Student: The target is molybdopterin synthase from Methanosarcinales archaeon ANME-1 ERB7: MITEQDISIDGAVRAMKKSDIGAIVTFIGAVRADEGLKGMAVEIKDNAQAELEQLKRDAVDTFDIEAVEIIHRHGLLEVGDDIVAILVGAKHRTEAFRACEYLIDLLRINETIRLKELR

The starting nanobody, numbered sequentially along its chain, is: QVQLQESGGGLVQPGGSLRLSCAASGTESMLGPFGWYRQAPGKERELVASIPRNGRGTYAESVEGRFTISRDNVKNTLYLQMNSLKPEDTAMYYCRDQVYGSWGQGTQVTVSS

Here is the predicted structure of the unmutated complex.
Amino acid sequence: MITEQDISIDGAVRAMKKSDIGAIVTFIGAVRADEGLKGMAVEIKDNAQAELEQLKRDAVDTFDIEAVEIIHRHGLLEVGDDIVAILVGAKHRTEAFRACEYLIDLLRINETIRLKELR
Amino acid sequence: QVQLQESGGGLVQPGGSLRLSCAASGTESMLGPFGWYRQAPGKERELVASIPRNGRGTYAESVEGRFTISRDNVKNTLYLQMNSLKPEDTAMYYCRDQVYGSWGQGTQVTVSS
Repeated sequence: MITEQDISIDGAVRAMKKSDIGAIVTFIGAVRADEGLKGMAVEIKDNAQAELEQLKRDAVDTFDIEAVEIIHRHGLLEVGDDIVAILVGAKHRTEAFRACEYLIDLLRINETIRLKELR
Repeated sequence: QVQLQESGGGLVQPGGSLRLSCAASGTESMLGPFGWYRQAPGKERELVASIPRNGRGTYAESVEGRFTISRDNVKNTLYLQMNSLKPEDTAMYYCRDQVYGSWGQGTQVTVSS
């Protein structure tokens, strides 16, 4: 899901809970207060939503996990704002951690979503 | 479970080319996506390119159009063709099995005038 709105982590976790899920791993990327950094511009292409859905399907097909949710903001973000939340639900924690790291790595090089530091 | 060995690094002039290889061994090698990562001194390790078992590679913006990731599932080998090399490409390059998380020991690439 791509949105300009603040990310509700509690809402996303509650929506993912199911009897088959014994572990939920959550990653939150936020704009850090680095020296000279004033904010972040997040730019998206028209196919960004479709590419996110494909990445979620690829993760479910590749890892032994039950659910994936990706919530990515776009537009102008300030220091301290959440940029992205990735949630992975699985029966056991090892697969959830692995799939979450894979998703983080692939999102960082995703051509349809680009982050630019504002200084 | 999966052992990875990189090779093909070296010293090259700007504008030059290198081809990195990563030999995978062990049970179930080369079944999932693999990535090439790099780490320059004082920086975090970063994903440079990723390739699924079947399909085309995905690339970091900094290397797109210059680097090509490929894999040979018969030889269990991952490749990175690096063209038009720049000094900023200087780093230790690592291959990684992105399902099991295994890392190679790395191969140094140095681009200097």

Tutor: The structures here are computer models, so every effect on binding is a prediction rather than a measurement.

Student: The first step combines P52T in CDR2 with Q98F and Y100S in CDR3. Pro52 has no steady contact, Gln98 rests on target Tyr102, and Tyr100's backbone hydrogen-bonds to target Arg98. Is it correct that this variant is predicted to outperform the start?

Tutor: Correct, and it becomes the reference. Thr52 stays free, Ser100 keeps the backbone bond, and Phe98 lies against Tyr102, though binder Glu61 stops packing on target Arg114. Aromatic pairing may help, but no swap is isolated.

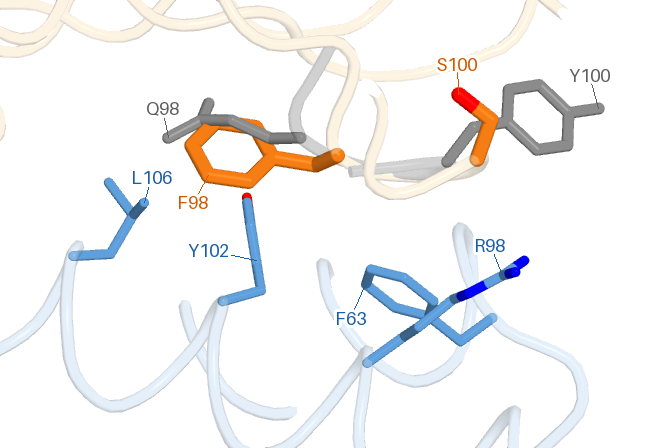
Q98F and Y100S near target Arg98 and Tyr102, with old side chains gray, new ones orange and target residues blue. The close-ups each come from a single predicted structure, whose polar contacts are dashed; the text counts only contacts that most of the models share.

Student: Next come S50T, Y59K and R96S. In CDR2, Ser50 touches target Leu106 and Tyr59 grazes Ile109; in CDR3, Arg96 forms a salt bridge with target Glu101. Does predicted binding improve?

Tutor: No, it declines sharply. Thr50 and Lys59 keep similar contacts, but Ser96 has no steady partner. Losing the charge pair probably matters, and a new hydrogen bond from binder Arg53 to target Asp61's backbone doesn't compensate.

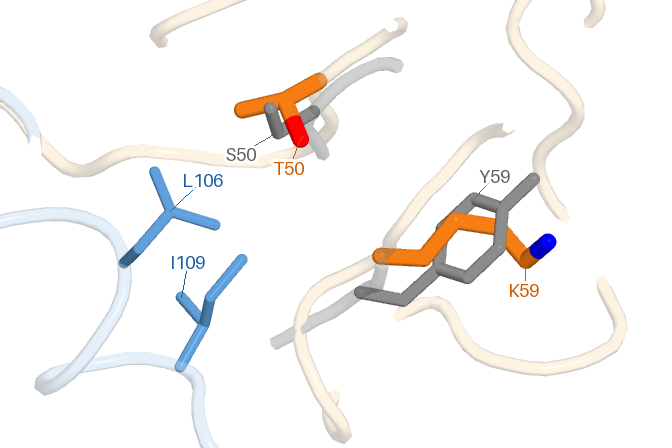
S50T and Y59K beside target Leu106 and Ile109.

Student: Take P33F, F98H and S100K. Pro33, in CDR1, sits against target Thr62 and Tyr102, Phe98 meets that same tyrosine, and Ser100 bonds to target Arg98. Do they compromise predicted binding?

Tutor: Yes, they do. The old contacts persist, and binder Phe33, His98 and Val99 all reach target Phe63, so extra contact doesn't explain the result. Perhaps Phe33 is too bulky, or Lys100 is uncomfortable near the positive Arg98.

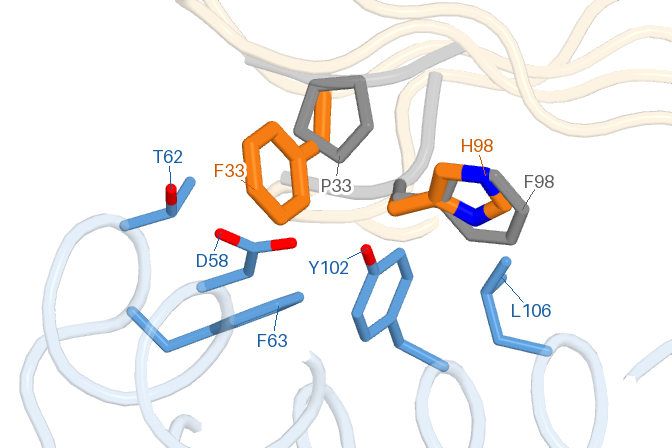
P33F and F98H with target Thr62, Phe63 and Tyr102.

Student: M30R and P33T are both in CDR1. Met30 has no steady partner, while Pro33 touches target Thr62 and Tyr102. What is the predicted consequence?

Tutor: Improvement, so both swaps join the reference. Arg30 stays free, while Thr33 keeps proline's packing and adds a hydrogen bond to Thr62. Binder Thr52, Arg56 and Phe98 also settle against target Asp58, Gln54 and Phe63, respectively. A compact side chain with a hydroxyl plausibly suits this spot, although Arg30 may contribute.

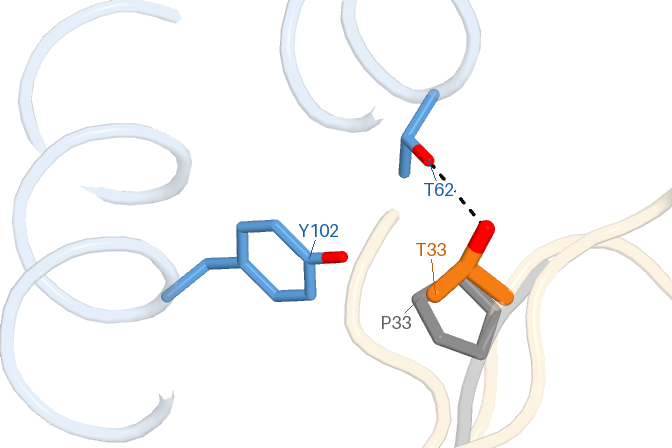
P33T beside target Thr62 and Tyr102.

Student: T33Y replaces that threonine bonded to target Thr62, and Y59V replaces the tyrosine brushing target Ile109. Is predicted binding up, down or flat?

Tutor: Down, a long way. Tyr33 still touches Thr62 but hydrogen-bonds to target Tyr102 instead, and Val59 still brushes Ile109. Binder Thr52 leaves target Asp58, and binder Thr58 leaves Leu106, suggesting that the large ring may push CDR2 away.

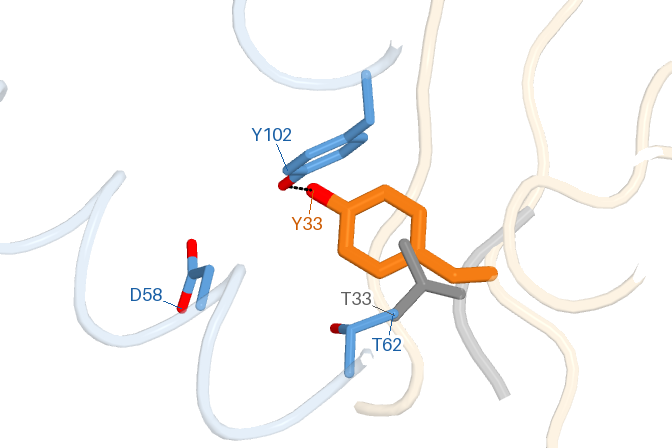
T33Y among target Asp58, Thr62 and Tyr102.

Student: Consider S50W and G101E. Ser50 lies against target Leu106, and Gly101, in CDR3, just skims target Arg98. Is it correct that this variant outperforms the reference in the predictions?

Tutor: Incorrect; it badly underperforms. The model cannot place the nanobody reliably, so there are no new contacts to interpret. Tryptophan may not fit serine's space, or the loop may need glycine's flexibility.

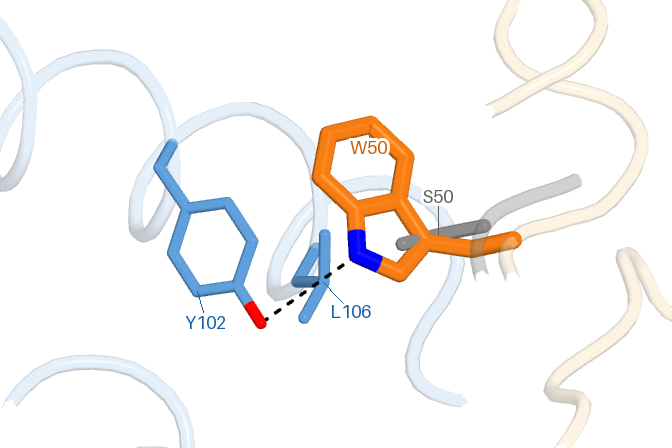
S50W near target Tyr102 and Leu106.

Student: Now F34A, T58R and V99P, one per CDR. Phe34 has no steady contact, and Thr58 rests on target Leu106 and Ile109. Val99 touches target Thr62 and bonds through its backbone to Arg98. Has predicted binding improved?

Tutor: Yes, and all three carry forward. Binder Arg58 retains Leu106 and forms salt bridges with target Glu51 and Asp58. Pro99 preserves valine's contacts, and Ala34 stays free. Binder Ser50 loosens from Leu106, and binder Glu64 no longer sits near the like-charged target Glu111. Arginine is the likeliest contributor, since its long stem can cover a leucine while its tip reaches two acids.

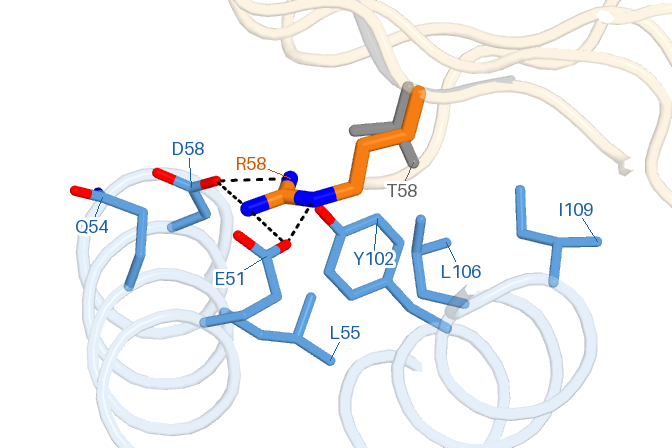
T58R with target Glu51, Asp58, Leu106 and Ile109.

Student: Do R96K and S100T compromise predicted binding? Arg96 pairs with target Glu101, and Ser100's backbone bonds to target Arg98.

Tutor: No, they roughly match the reference, which stays. Both interactions survive, binder Arg58 also touches target Leu55, and binder Glu64 drifts back toward target Glu111. Lysine apparently supplies the charge adequately, and a backbone bond needn't depend on serine.

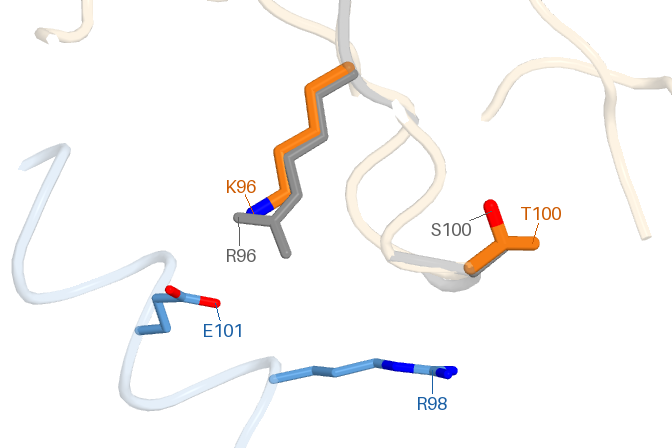
R96K and S100T beside target Arg98 and Glu101.

Student: R53K and G57K change two CDR2 residues that lack steady target contacts. What is the predicted effect?

Tutor: None, so the reference stands. Neither lysine finds a partner, and binder Glu64 again nears target Glu111. Positive charge seems to offer little without an acid in reach.

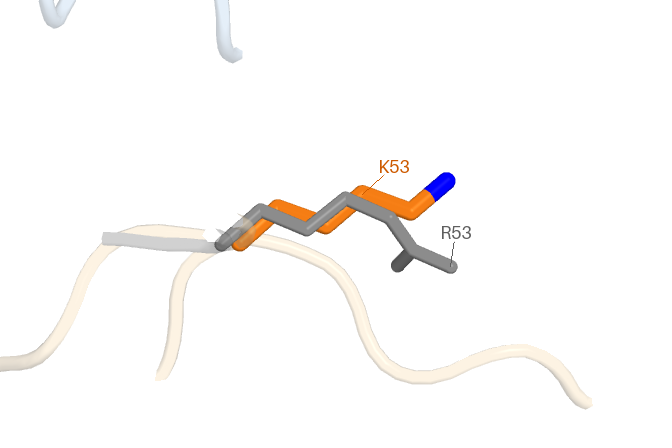
R53K, with no target residue close enough to draw.

Student: With Y59T and S100P, we change the tyrosine grazing target Ile109 and the serine bonded to target Arg98. Is the prediction up, down or flat?

Tutor: Steeply down. Thr59 still grazes Ile109, but Pro100 merely rests on Arg98. Proline lacks a backbone NH and restricts loop shape, either of which could cost the bond. Binder Arg58 also loses its bridge to target Asp58, and Thr33 its packing on target Thr62, despite a new pairing of binder Glu64 with target Arg114.

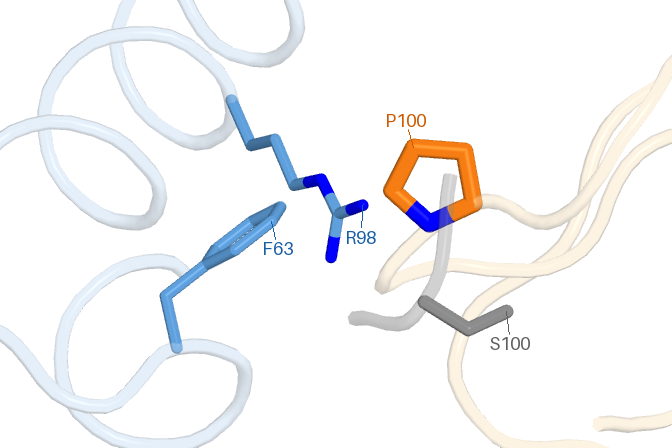
S100P near target Phe63 and Arg98.

Student: Then T52R, R56S and P99D. Thr52 touches target Asp58, Arg56 bridges to that acid and lies on Gln54, and Pro99 contacts target Thr62 and Arg98. Is it correct to expect this to outperform the reference?

Tutor: Incorrect; it is predicted to fall far short. Arg52 gains a bridge to Asp58, but Ser56 loses both partners and Asp99 scarcely reaches its own. Binder Phe98 also leaves target Phe63. Relocating the charge apparently cannot offset a loosening of both loops.

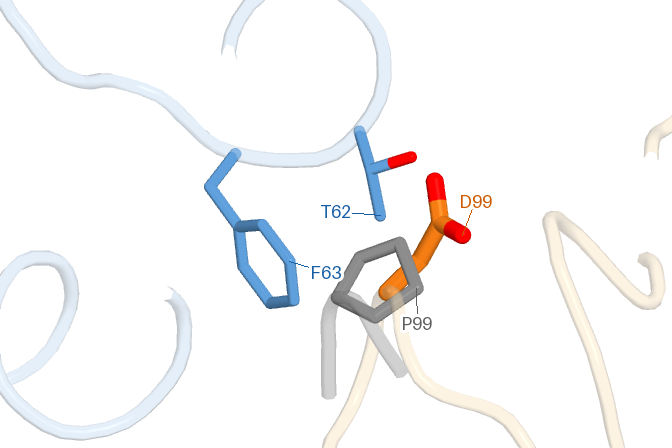
P99D beside target Thr62 and Phe63.

Student: What about T33N, F98L and S100D? Thr33 bonds to target Thr62 and packs there and on Tyr102, Phe98 spans target Phe63 and Tyr102, and Ser100 bonds to Arg98. Does modelled binding improve?

Tutor: No, it drops greatly. Asp100 keeps the backbone bond, but Asn33 has only a hydrogen bond to Tyr102, and Leu98 misses Phe63. Thinner packing over this aromatic patch is a likely cause.

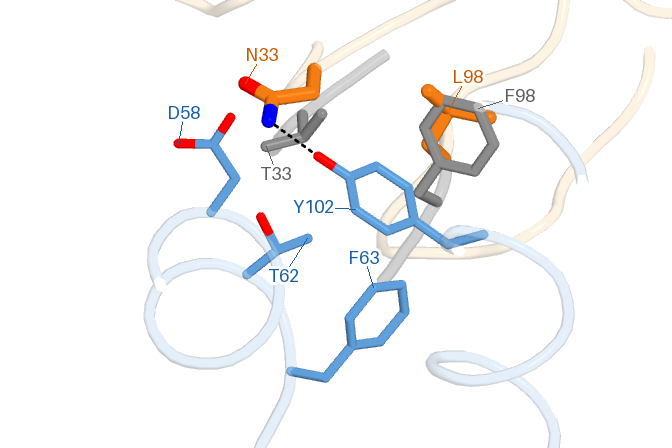
F98L and T33N with target Thr62, Phe63 and Tyr102.

Student: Next are R58H, R96I and F98D. Binder Arg58 bridges to target Glu51 and Asp58, Arg96 to target Glu101, and Phe98 covers target Phe63 and Tyr102. Is predicted binding compromised?

Tutor: Yes, severely. His58 keeps only target Leu106, Ile96 has no steady contact, and Asp98 puts a charge against the two rings. Removing positive partners from an acidic surface while adding an acid probably explains it.

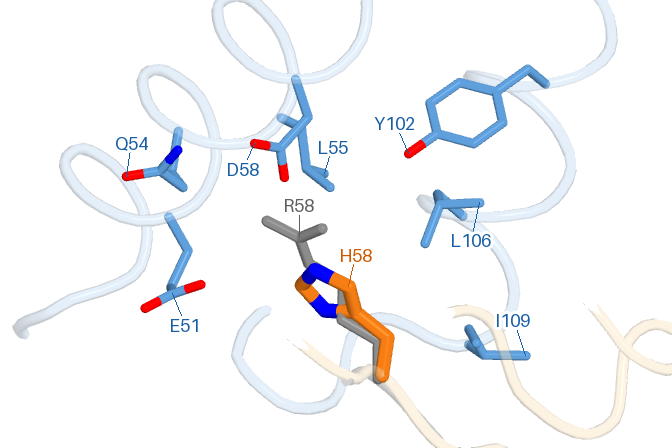
R58H near target Glu51, Asp58 and Leu106.

Student: Consider T33Y, R56Q and R96K together. Thr33 holds target Thr62 and Tyr102, Arg56 meets target Gln54 and Asp58, and Arg96 pairs with target Glu101. A verdict on the prediction?

Tutor: Decline, and a large one. Lys96 keeps its bridge, but Gln56 loses contact and Tyr33 trades Thr62 for Asp58. That acid loses binder Thr52 and Arg58 too. Since Lys96 was tolerated earlier, suspicion falls on the other two swaps.

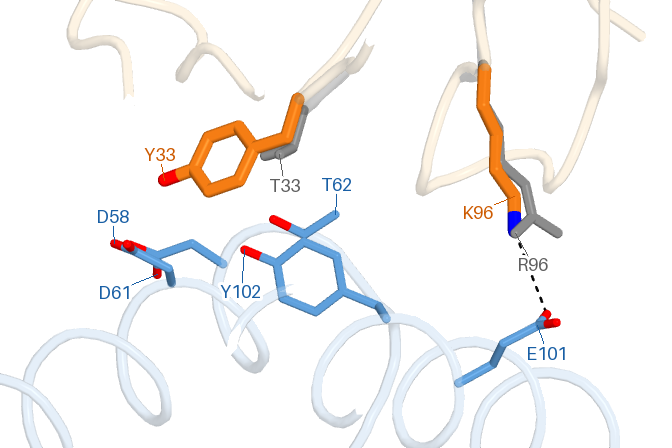
T33Y and R96K with target Asp58, Thr62, Glu101 and Tyr102.

Student: S50D changes a serine now only brushing target Leu106, and P99V restores valine where proline touches target Thr62 and bonds to Arg98. Up, down or flat for predicted binding?

Tutor: Down. Asp50 packs on Leu106 and hydrogen-bonds to target Tyr102, while Val99 keeps the backbone bond but loses Thr62. Burying an acid beside leucine may cost more than the new bond repays, or proline may steady CDR3.

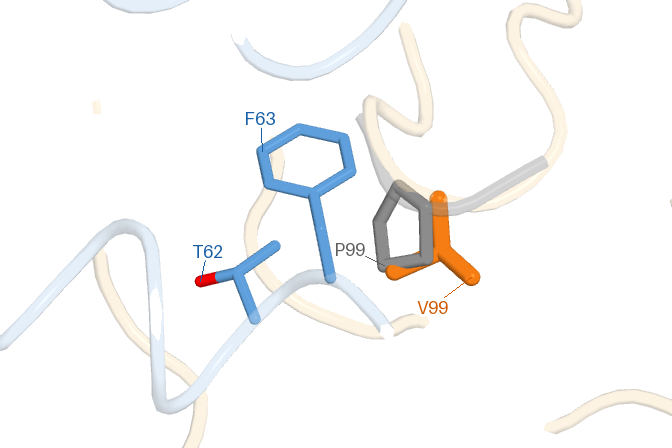
P99V near target Thr62 and Phe63.

Student: Now R58Y, F98I and P99W. Binder Arg58 pairs with target Glu51 and Asp58, Phe98 lies on target Phe63 and Tyr102, and Pro99 meets Thr62 and Arg98. Is it correct that predictions put this above the reference?

Tutor: Incorrect; it lands far below. Tyr58 packs on target Leu55, Asp58 and Leu106 and hydrogen-bonds to the aspartate, but both salt bridges disappear. Ile98 still touches both rings, while Trp99 loses the backbone bond. Packing seems a poor substitute for these polar interactions.

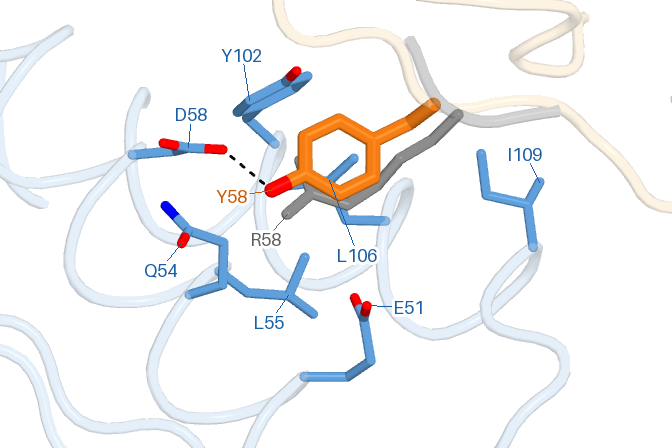
R58Y among target Glu51, Leu55, Asp58 and Leu106.

Student: R56K and R58W replace both arginines bridging to target Asp58. Arg56 also touches target Gln54, and binder Arg58 reaches Glu51 and Leu106. Has predicted binding improved?

Tutor: No, it has declined. Lys56 keeps only Gln54. Trp58 rests on Glu51 and Leu106 and hydrogen-bonds to Asp58, but the salt bridges from both positions are gone, which is the probable cost.

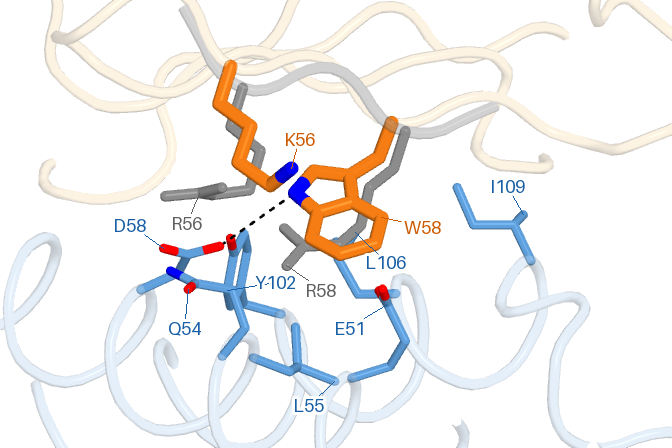
R58W and R56K with target Glu51, Gln54, Asp58 and Leu106.

Student: Do R58F, Y59G and R96P compromise predicted binding? The two binder arginines serve target Glu51, Asp58 and Glu101, while Tyr59 skims target Ile109.

Tutor: Yes, heavily. Phe58 touches only Ile109, Gly59 still skims it, and Pro96 has no steady partner. Binder Arg56 picks up Glu51, but Thr33 lets go of target Thr62. Lost charge pairs probably combine with altered loop shape.

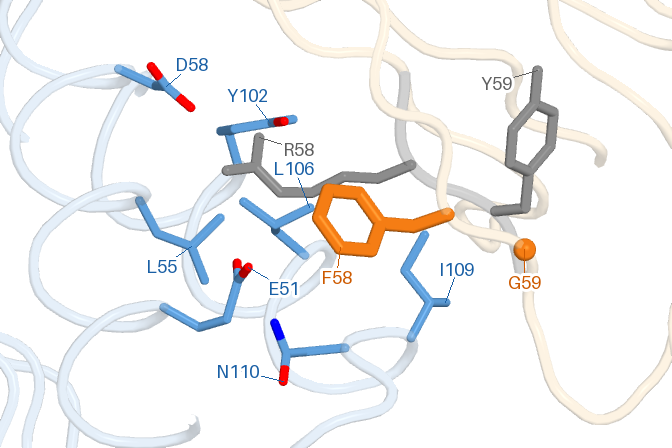
R58F and Y59G near target Glu51, Asp58 and Ile109.

Student: Take R56L, R58I and Y59G. These binder arginines share target Asp58, with Arg58 also reaching Glu51, and Tyr59 lightly meets target Ile109. What is the predicted consequence?

Tutor: Decline, by a wide margin. Leu56 finds no partner, Ile58 touches only Ile109, and Gly59 just brushes target Ile109 and Glu111. Binder Thr52 leaves Asp58 as well. Hydrocarbon side chains offer those acids no charge, which likely accounts for much of the loss.

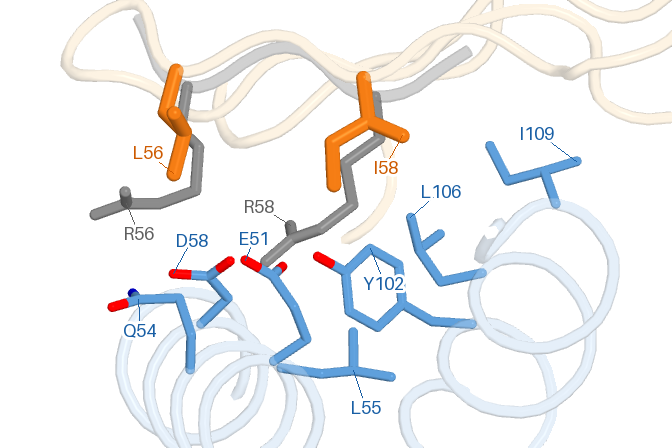
R58I and R56L with target Glu51, Gln54, Asp58 and Ile109.

Student: Which design comes out best overall?

Tutor: The reference from step seven, carrying M30R, P33T, F34A, P52T, T58R, Q98F, V99P and Y100S. It is predicted to bind far better than the start, with a confidently modelled interface: QVQLQESGGGLVQPGGSLRLSCAASGTESRLGTAGWYRQAPGKERELVASITRNGRGRYAESVEGRFTISRDNVKNTLYLQMNSLKPEDTAMYYCRDFPSGSWGQGTQVTVSS

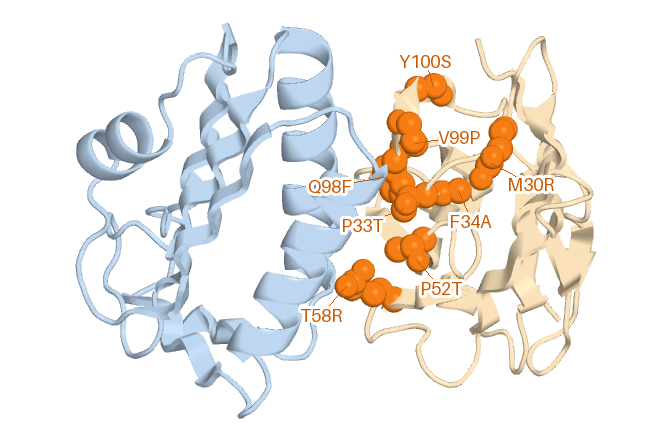
The whole final complex, with the target pale blue, the binder pale orange and side chains that differ from the start as orange spheres.

Student: So what does this target want from a binder?

Tutor: The predictions favor positive side chains that reach its helical acids: binder Arg56 and Arg58 for target Asp58, the latter also for Glu51, and arginine or lysine at 96 for target Glu101. Around target Thr62, Phe63 and Tyr102, they favor a compact, hydrogen-bonding Thr33 and an aromatic Phe98. Binder Pro99 and a small residue at 100 supply backbone bonds to target Arg98.

The framework contributes contacts that no swap tests: Tyr37 bonds to target Asp105, Leu47 and Ala60 cover the hydrophobic patch around target Ile109, and Glu61 pairs with target Arg114.

The predictions disfavor uncharged replacements for the three arginines, large rings at binder position 33, tryptophan or aspartate at 50, and proline at 100. Every variant replacing binder Tyr59 also fares much worse, though its slight contact doesn't explain why. Because the swaps always come in groups, these preferences remain inferences.